The starting design is an antibody Fv modelled against loops of a DUF3088 domain-containing protein from the PVC group.

Target: MAARDQLFLLPPLFPDPRAGLGPYHCPECLQVEGLLAAFPFLRDRVEVRYVDFPRPRADVVALIGTENQSCPVLVFAGEPPAGFAAAGRAPSGRSFASGYAAIAAAFAAAHGTSLPHP

Starting design: VH: QVQLVQSGAEVKKPGSSVKVSCKASGYTLTRYGMHWVRQAPGQGLEWIGWIFLAMDQAEYNEKFKGKATITADESTNTAYMELSSLRSEDTAVYYCARFHLLTEDTYWGQGTLVTVSS VL: DIQMTQSPSTLSASVGDRVTITCRSSQSLIDDDDDELLEWYQQKPGKAPKLLIYKASNLKSGVPARFSGSGSGTEFTLTISSLQPDDFATYYCFQLFYYPGTFGQGTKVEVK

Folding the sequences together gives this model.
């Protein structure tokens, strides 16, 4: 099977050793979960991966380096989709979309989903 | 007023174990992380690990896995750290702490001296 | 593990001196909100560490204004503008942005 784009999310609940009080959720990760719920076929098109909150987020770092390990992040298997201009570029040469807005735009361009309402 | 009060000094023989307590007052420890830090005589500070009781989750510095076990008891508002198979190198002051790196809300226990000698 | 390297290890100074301690992190400590997650602690013999500065440059309430901190993601300084008798102590930088949390090796500020 062809390699799929990889979507990295934080778990729905996590403690934050830096913050004391908890637990927390990542608002942007929940927004992306909302897209997966609205467009269930996305789970067949992208590999959804959960990483623990603390850094280093090893599986993300292995693909796009320590500078780009914020979640949510979509790491493209190849080139970014046509019509998607906001891709980041890692030192490894991999392209990625960081944050909900960029990921939503990438999904719309690659998979025909929806855009964030302005 | 937040306070962390630790159990008293311990003198132990090699091969035995010790359980240090840290009683929290002024807040309920369940939804805050509790950290443990050690300081060998004349040496610097080392982070051992932490517990987040609300999710029954404890995490350790790899150096202390198998040596330290961190637990907490919600009913007594007390955290514990047990050190097993004690060696002379385990002689140190052990601190509990509640960290918050985003604000000034950081609290330390008074420390517990554990001495391991034959 | 994130290496936290302090310089110098020991510093001899007199009351009134300007003291500068540096801490170097092997990785950037800048989070997604552009906060630099570096803390400075003061410790005196037989006492728990005392928080001086959080987020690299924010002075904890009750800490004298002669203490200040600055940072650049990987390079951090603690400055005491005019050293006082109460400031002879050991100082540690600390990060918990990355697991495991790590302290610098410490800087002992001694009377000259």
């Amino acid at each position: 099977m062809a390699a799929r784009d990889q979507l990295f999310l934080l778990p729905p609940l996590f403690p934050d050793p830096r913050a004391g009080l908890g637990p927390y959720h990542c608002p942007e990760c929940l927004q992306v979960e909302g897209l997966l719920a609205a467009f269930p076929f996305l789970r067949d098109r992208v590999e959804v991966r959960y990483v623990d909150f603390p850094r280093p987020r090893a599986d993300v770092v292995a693909l796009i380096g320590t500078e780009n390990q914020s979640c949510p992040v979509l790491v493209f298997a190849g080139e970014p989709p046509a019509g998607f201009a906001a891709a980041g570029r890692a030192p490894s040469g991999r392209s990625f979309a960081s944050g909900y807005a960029a990921i939503a735009a990438a999904f719309a361009a690659a998979h025909g989903t929806s855009l964030p309402h302005p | 007023q937040v306070q962390l009060v630790q159990s008293g000094a311990e003198v132990k023989k090699p091969g035995s174990s010790v359980k240090v307590s840290c009683k929290a007052s002024g807040y309920t420890l369940t939804r805050y992380g509790m950290h443990w830090v050690r300081q060998a005589p004349g040496q610097g500070l080392e982070w051992i690990g932490w517990i987040f009781l609300a999710m029954d989750q404890a995490e350790y510095n790899e150096k202390f896995k198998g040596k330290a076990t961190i637990t907490a008891d919600e009913s007594t508002n007390t955290a514990y750290m047990e050190l097993s198979s004690l060696r002379s190198e385990d002689t140190a002051v052990y601190y509990c702490a509640r960290f918050h790196l985003l604000t000034e809300d950081t609290y330390w226990g008074q420390g517990t001296l554990v001495t391991v000698s034959s | 593990d994130i290496q936290m390297t302090q310089s110098p290890s020991t510093l001899s100074a007199s009351v009134g001196d300007r003291v500068t301690i540096t801490c170097r992190s092997s990785q950037s400590l800048i989070d997604d909100d552009d906060d630099e997650l570096l803390e400075w602690y003061q410790q005196k013999p037989g006492k728990a560490p005392k928080l001086l500065i959080y987020k690299a440059s924010n002075l904890k309430s009750g800490v004298p204004a002669r203490f200040s901190g600055s940072g650049s993601g990987t390079e951090f300084t603690l400055t005491i503008s005019s050293l006082q008798p109460d400031d002879f102590a050991t100082y540690y930088c600390f990060q918990l942005f990355y697991y495991p949390g790590t302290f610098g090796q410490g800087t002992k500020v001694e009377v000259k």

H: and L: mark the binder's heavy and light chains, and unprefixed residues are the target's. Numbering is sequential along each chain. The heavy chain lies along the loop from Leu13 to Pro23, while the light chain meets Pro17, Arg18 and a second patch around Arg55. All structures and binding effects here are computed predictions, not laboratory measurements. Each variant is compared with the baseline, the best design so far.

## Variant 1

H:Leu102 only grazes Arg18. What does isoleucine in its place do?

Result: The mutation is predicted to be harmless, but the baseline stays. H:Ile102 rests against Arg18 and forms a backbone hydrogen bond with it, while H:Trp50 loses Asp16. These changes may offset each other.

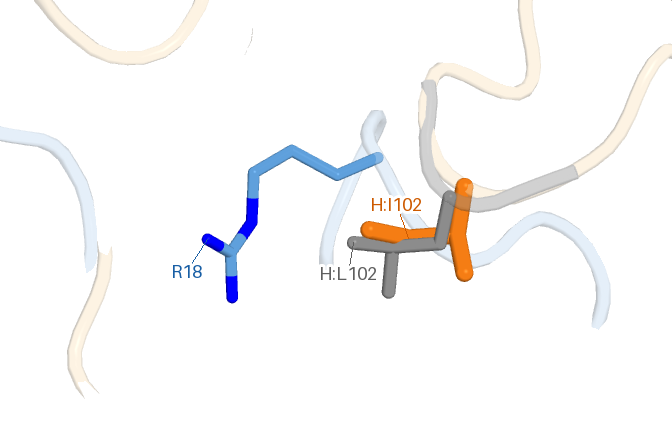
Isoleucine (orange) in place of H:Leu102 (gray), beside the target's Arg18 (blue). Throughout, dashed lines are the polar contacts of just the one model drawn; the description keeps to bonds found in a majority of the models.

## Variant 2

H:Phe99 skims Pro17 through Gly20, L:Asp31 forms a salt bridge with Arg18, and L:Tyr98 contacts Arg55, Pro56 and Gln69. What about tyrosine, glutamate and phenylalanine in their respective places?

Result: The predicted effect is neutral, and the baseline stays. H:Tyr99 meets Pro17, L:Glu31 keeps the salt bridge, and L:Phe98 retains its packing without the Gln69 hydrogen bond. Conserving rings and charge probably preserves the fit.

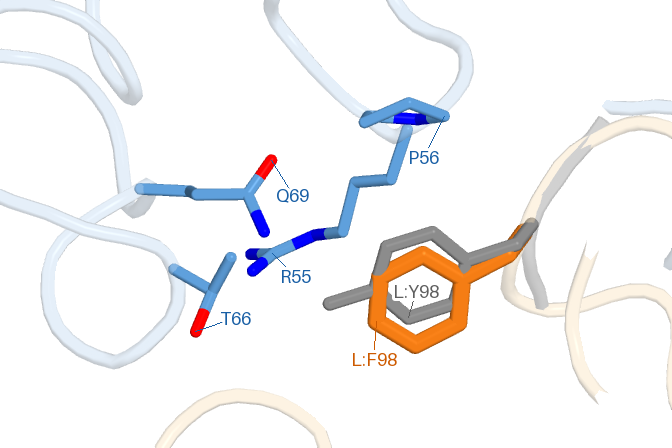
Phenylalanine in place of L:Tyr98, with Arg55, Pro56, Thr66 and Gln69.

## Variant 3

L:Leu96 sits against Pro17. How does valine in its place fare?

Result: It is expected to hurt. Valine makes no stable contact, and H:Arg31 loses its hydrogen bonds to Gly22. The shorter side chain probably leaves the target loop less supported.

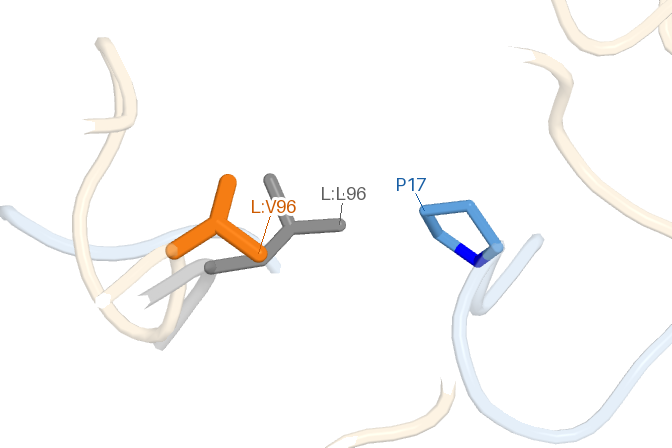
Valine in place of L:Leu96, with Pro17.

## Variant 4

L:Tyr99 touches Pro17 and Pro54 and bonds backbone to backbone with Arg55. What happens with threonine in its place?

Result: It is predicted to boost binding and joins the baseline. Threonine gives up Pro17, keeps the other contacts and adds a hydrogen bond to the Arg55 backbone. Its hydroxyl, close to the main chain, seems well placed to reinforce this pairing.

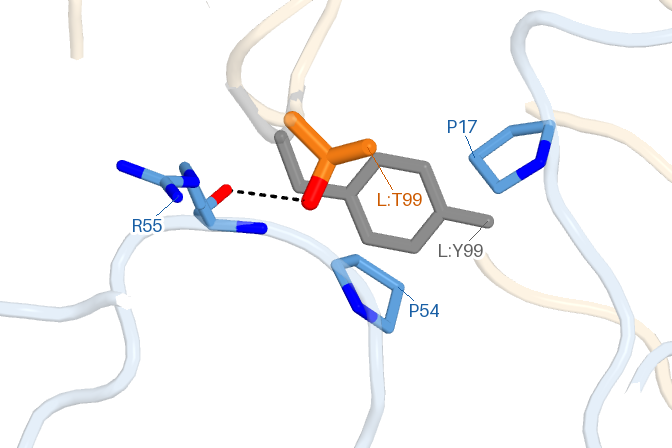
Threonine in place of L:Tyr99, with Pro17, Pro54 and Arg55.

## Variant 5

H:Trp50 covers Pro15 through Pro17, H:Phe52 meets Pro15, Gly22 and Pro23, and L:Asp32 bonds with Arg55 and Ser70. What about isoleucine, threonine and asparagine in their respective places?

Result: The predicted effect is strongly negative. No reliable bound arrangement emerges, so the new contacts are unknown. Losing aromatic surface and the charge that pairs with Arg55 could both matter, but no single mutation can be blamed.

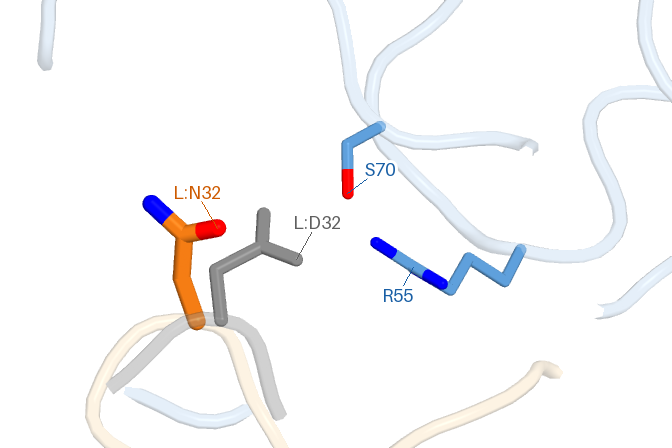
Asparagine in place of L:Asp32, overlaid on the baseline pose with Arg55 and Ser70.

## Variant 6

H:Met55 lies against Leu13, Phe14, Pro15 and Pro23. How does tryptophan in its place fare?

Result: It is predicted to diminish binding sharply. Tryptophan touches the same residues, but H:Arg31 loses its bonds to Gly22 and H:Trp50 loses Asp16. The rigid, bulky ring may displace a loop that flexible methionine accommodates.

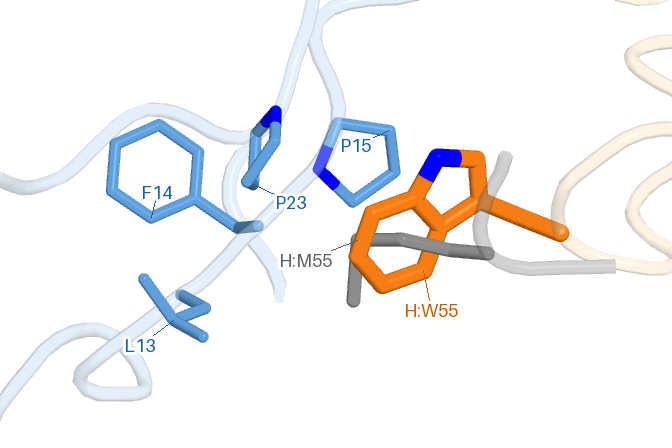
Tryptophan in place of H:Met55, with Leu13, Phe14, Pro15 and Pro23.

## Variant 7

L:Phe97 leans on Arg55. What does valine in its place do?

Result: The mutation is predicted to be harmful. Valine only brushes Arg18 and Arg55, probably lacking the reach and flat face that suit packing against arginine.

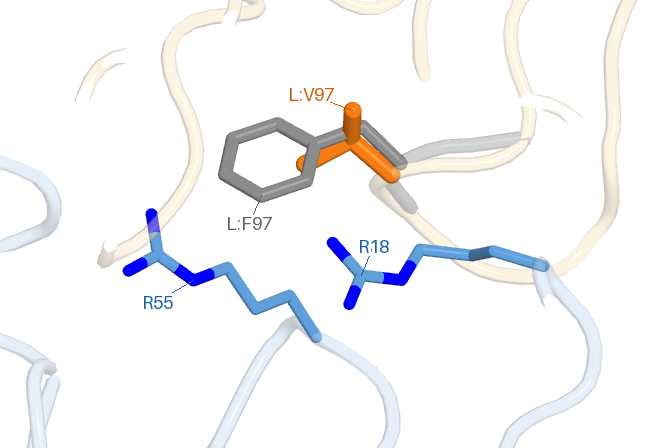
Valine in place of L:Phe97, with Arg18 and Arg55.

## Variant 8

H:His100 touches Ala19 and Gly20, hydrogen bonding to the latter's backbone. What happens with aspartate in its place?

Result: It is expected to help and is carried forward. Aspartate keeps the packing without the hydrogen bond, and H:Leu102 now reaches Ala19. The contacts do not clearly explain the gain, though negative charge near Arg18 may contribute.

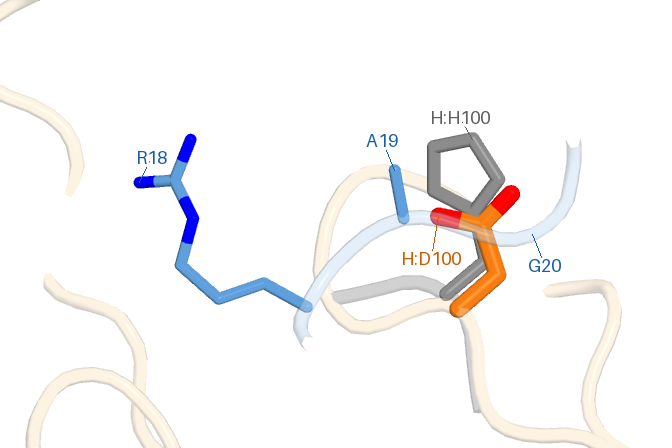
Aspartate in place of H:His100, with Arg18, Ala19 and Gly20.

## Variant 9

L:Asp35 has no lasting target contact. What about glutamate in its place?

Result: Little change is predicted, and the baseline stays. Glutamate also makes no stable contact and has the same charge, which likely explains the tolerance.

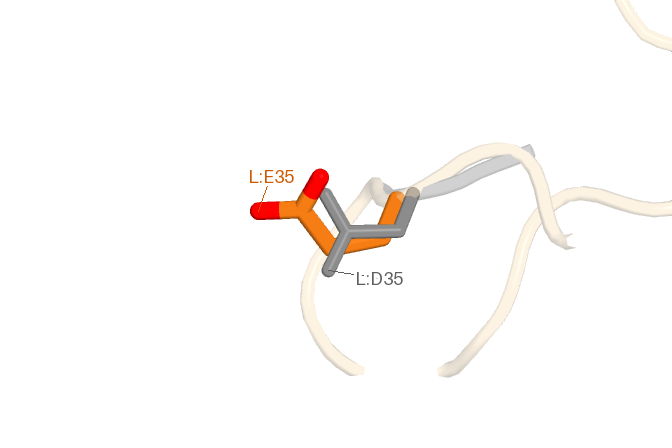
Glutamate in place of L:Asp35, with no target residue near enough to show.

## Variant 10

H:Trp50 covers Pro15 through Pro17, H:Asp100 touches Ala19 and Gly20, and H:Leu102 meets Ala19. How do phenylalanine, glutamate and phenylalanine in their respective places fare?

Result: Together they are expected to hurt. H:Glu100 bonds to the Gly20 backbone and H:Phe102 adds Arg18, but H:Phe50 misses Asp16 and L:Asp31 loses its salt bridge to Arg18. The losses may outweigh the gains, though individual effects cannot be separated.

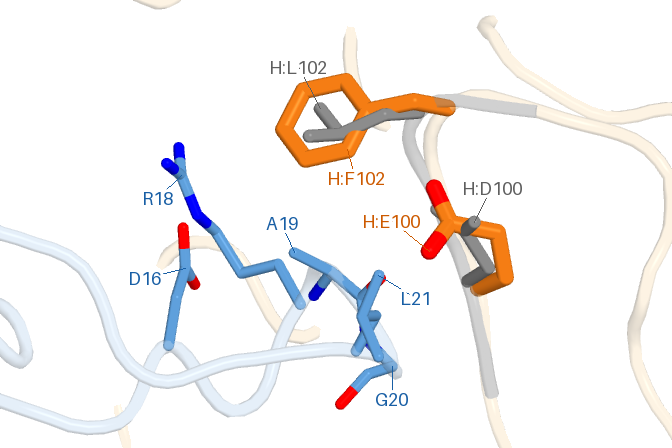
Glutamate in place of H:Asp100 and phenylalanine in place of H:Leu102, with Arg18, Ala19, Gly20 and their neighbours.

## Variant 11

L:Asp31 pairs with the charge of Arg18. What does tyrosine in its place do?

Result: The predicted effect is negative. Tyrosine lies against Arg18, but neutral packing apparently cannot replace the salt bridge.

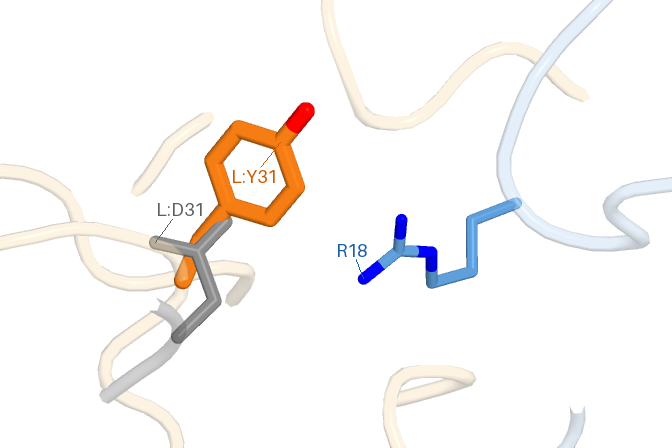
Tyrosine in place of L:Asp31, with Arg18.

## Variant 12

H:Arg31 bonds backbone to backbone with Gly22. What happens with lysine in its place?

Result: The swap is predicted to be harmless but is not kept. The bond persists, presumably because it depends little on which long, basic side chain is attached.

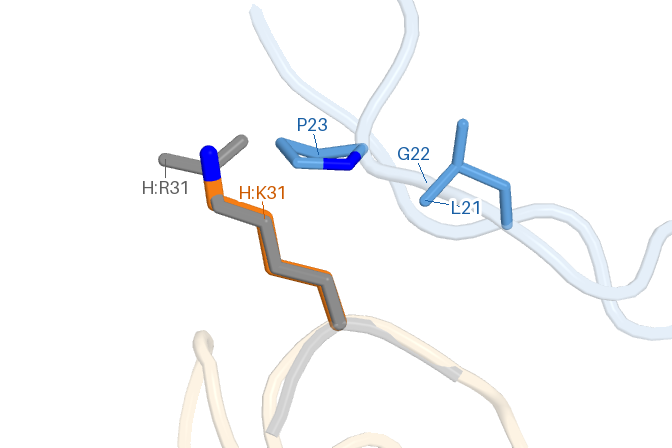
Lysine in place of H:Arg31, with Leu21, Gly22 and Pro23.

## Variant 13

H:Leu101 shares a backbone hydrogen bond with Arg18. What about arginine in its place?

Result: It is predicted to diminish binding. The bond remains and the new side chain rests against Arg18, but bringing like charges together is probably costly.

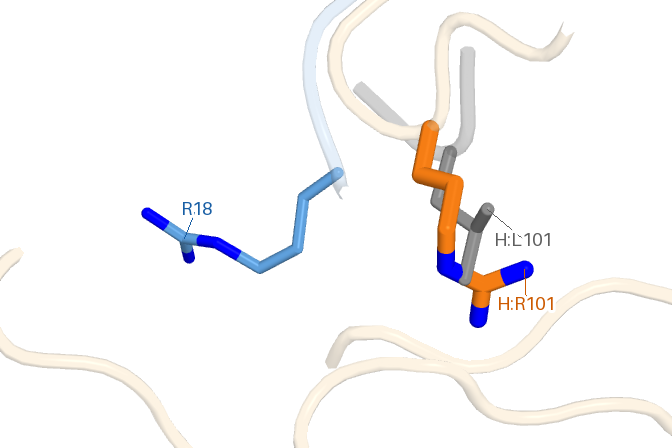
Arginine in place of H:Leu101, with Arg18.

## Variant 14

H:Gln57 touches Pro15, H:Leu101 bonds with the Arg18 backbone, and H:Glu104 has no stable contact. How do tyrosine, phenylalanine and aspartate in their respective places fare?

Result: The set is predicted to be helpful and enters the baseline. H:Tyr57 meets Pro15, H:Phe101 adds packing against Arg18, and H:Asp104 stays unengaged. Arg18 switches its salt bridge from L:Asp31 to L:Glu39 and also meets L:Leu96. Rings may suit these proline and arginine surfaces, but the credit belongs to the combination.

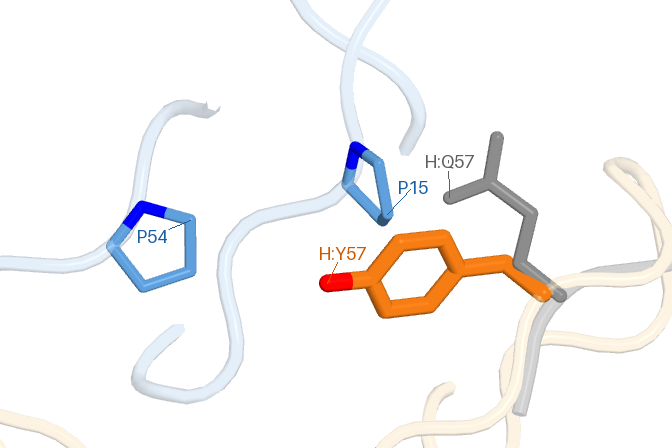
Tyrosine in place of H:Gln57, with Pro15 and Pro54.

## Variant 15

L:Tyr98 lies against Arg55 and Pro56 and hydrogen bonds to Gln69. What does valine in its place do?

Result: It is expected to hurt badly. Valine merely grazes Pro54 and Arg55. Although L:Thr99 gains Pro17, H:His35 loses its hold on that residue and H:Phe99 loses its backbone bond to Gly20. The ring probably helps seat the whole binder.

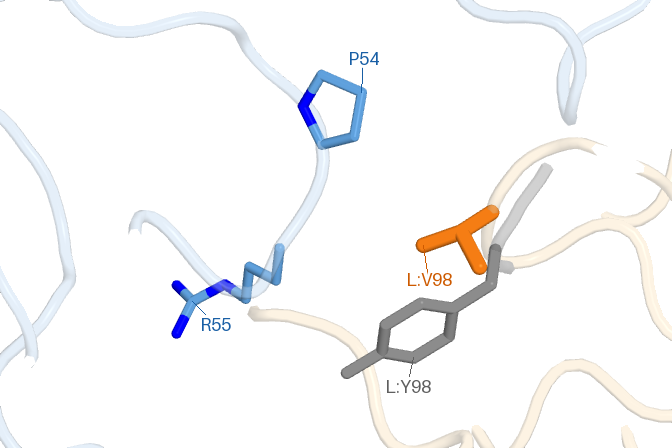
Valine in place of L:Tyr98, with Pro54 and Arg55 and the baseline binder overlaid on the new pose.

## Variant 16

H:Tyr32 rests on Gly20 and Leu21. What happens with aspartate in its place?

Result: The predicted effect is neutral, and the baseline stays. Aspartate keeps Gly20 and bonds to the Leu21 backbone. H:Asp100 gains a hydrogen bond to Gly20 as H:Gly33 loses one, suggesting a roughly even trade.

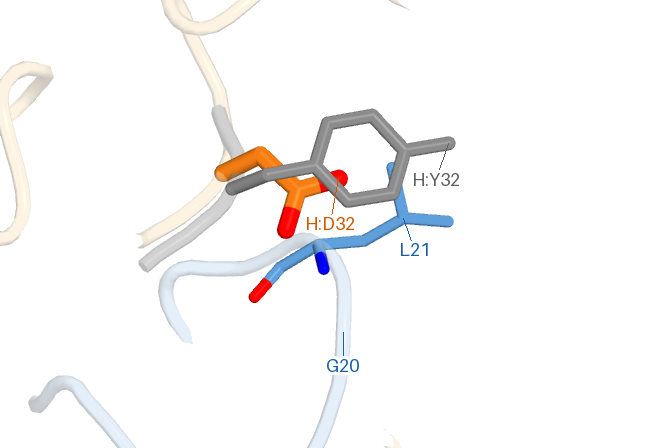
Aspartate in place of H:Tyr32, with Gly20 and Leu21.

## The final design

Variant 14 is the best overall, with predicted binding far better than the start's. It carries L:Thr99, H:Asp100, H:Tyr57, H:Phe101 and H:Asp104.

Final design: VH: QVQLVQSGAEVKKPGSSVKVSCKASGYTLTRYGMHWVRQAPGQGLEWIGWIFLAMDYAEYNEKFKGKATITADESTNTAYMELSSLRSEDTAVYYCARFDFLTDDTYWGQGTLVTVSS VL: DIQMTQSPSTLSASVGDRVTITCRSSQSLIDDDDDELLEWYQQKPGKAPKLLIYKASNLKSGVPARFSGSGSGTEFTLTISSLQPDDFATYYCFQLFYTPGTFGQGTKVEVK

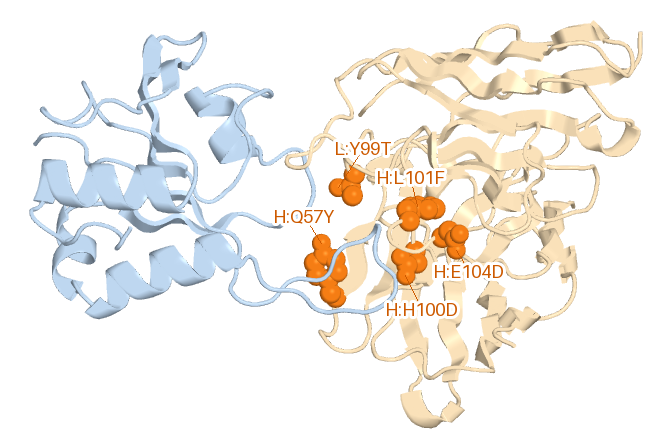
The final complex, with the target pale blue, the binder pale orange and side chains that differ from the start as orange spheres.

## What this target wants

Around Arg55, the predictions favor aromatic rings at L:Phe97 and especially L:Tyr98, with small, polar L:Thr99 bonding to the target backbone. L:Asp32 supplies a salt bridge here, though its contribution is not isolated.

Around Arg18, they favor an acidic partner, L:Asp31 or L:Glu39, with H:Asp100 nearby. H:Phe101 and H:Tyr57 are supported only as a set with H:Asp104.

Along the proline-rich loop, they favor fitted hydrophobic packing: the reach of L:Leu96, the flexibility of H:Met55 and probably the rings of H:Trp50 and H:Phe52.

The predictions argue against shrinking L:Leu96, L:Phe97 or L:Tyr98 to valine, putting tryptophan in place of H:Met55, adding positive charge beside Arg18, or removing its salt bridge without a replacement.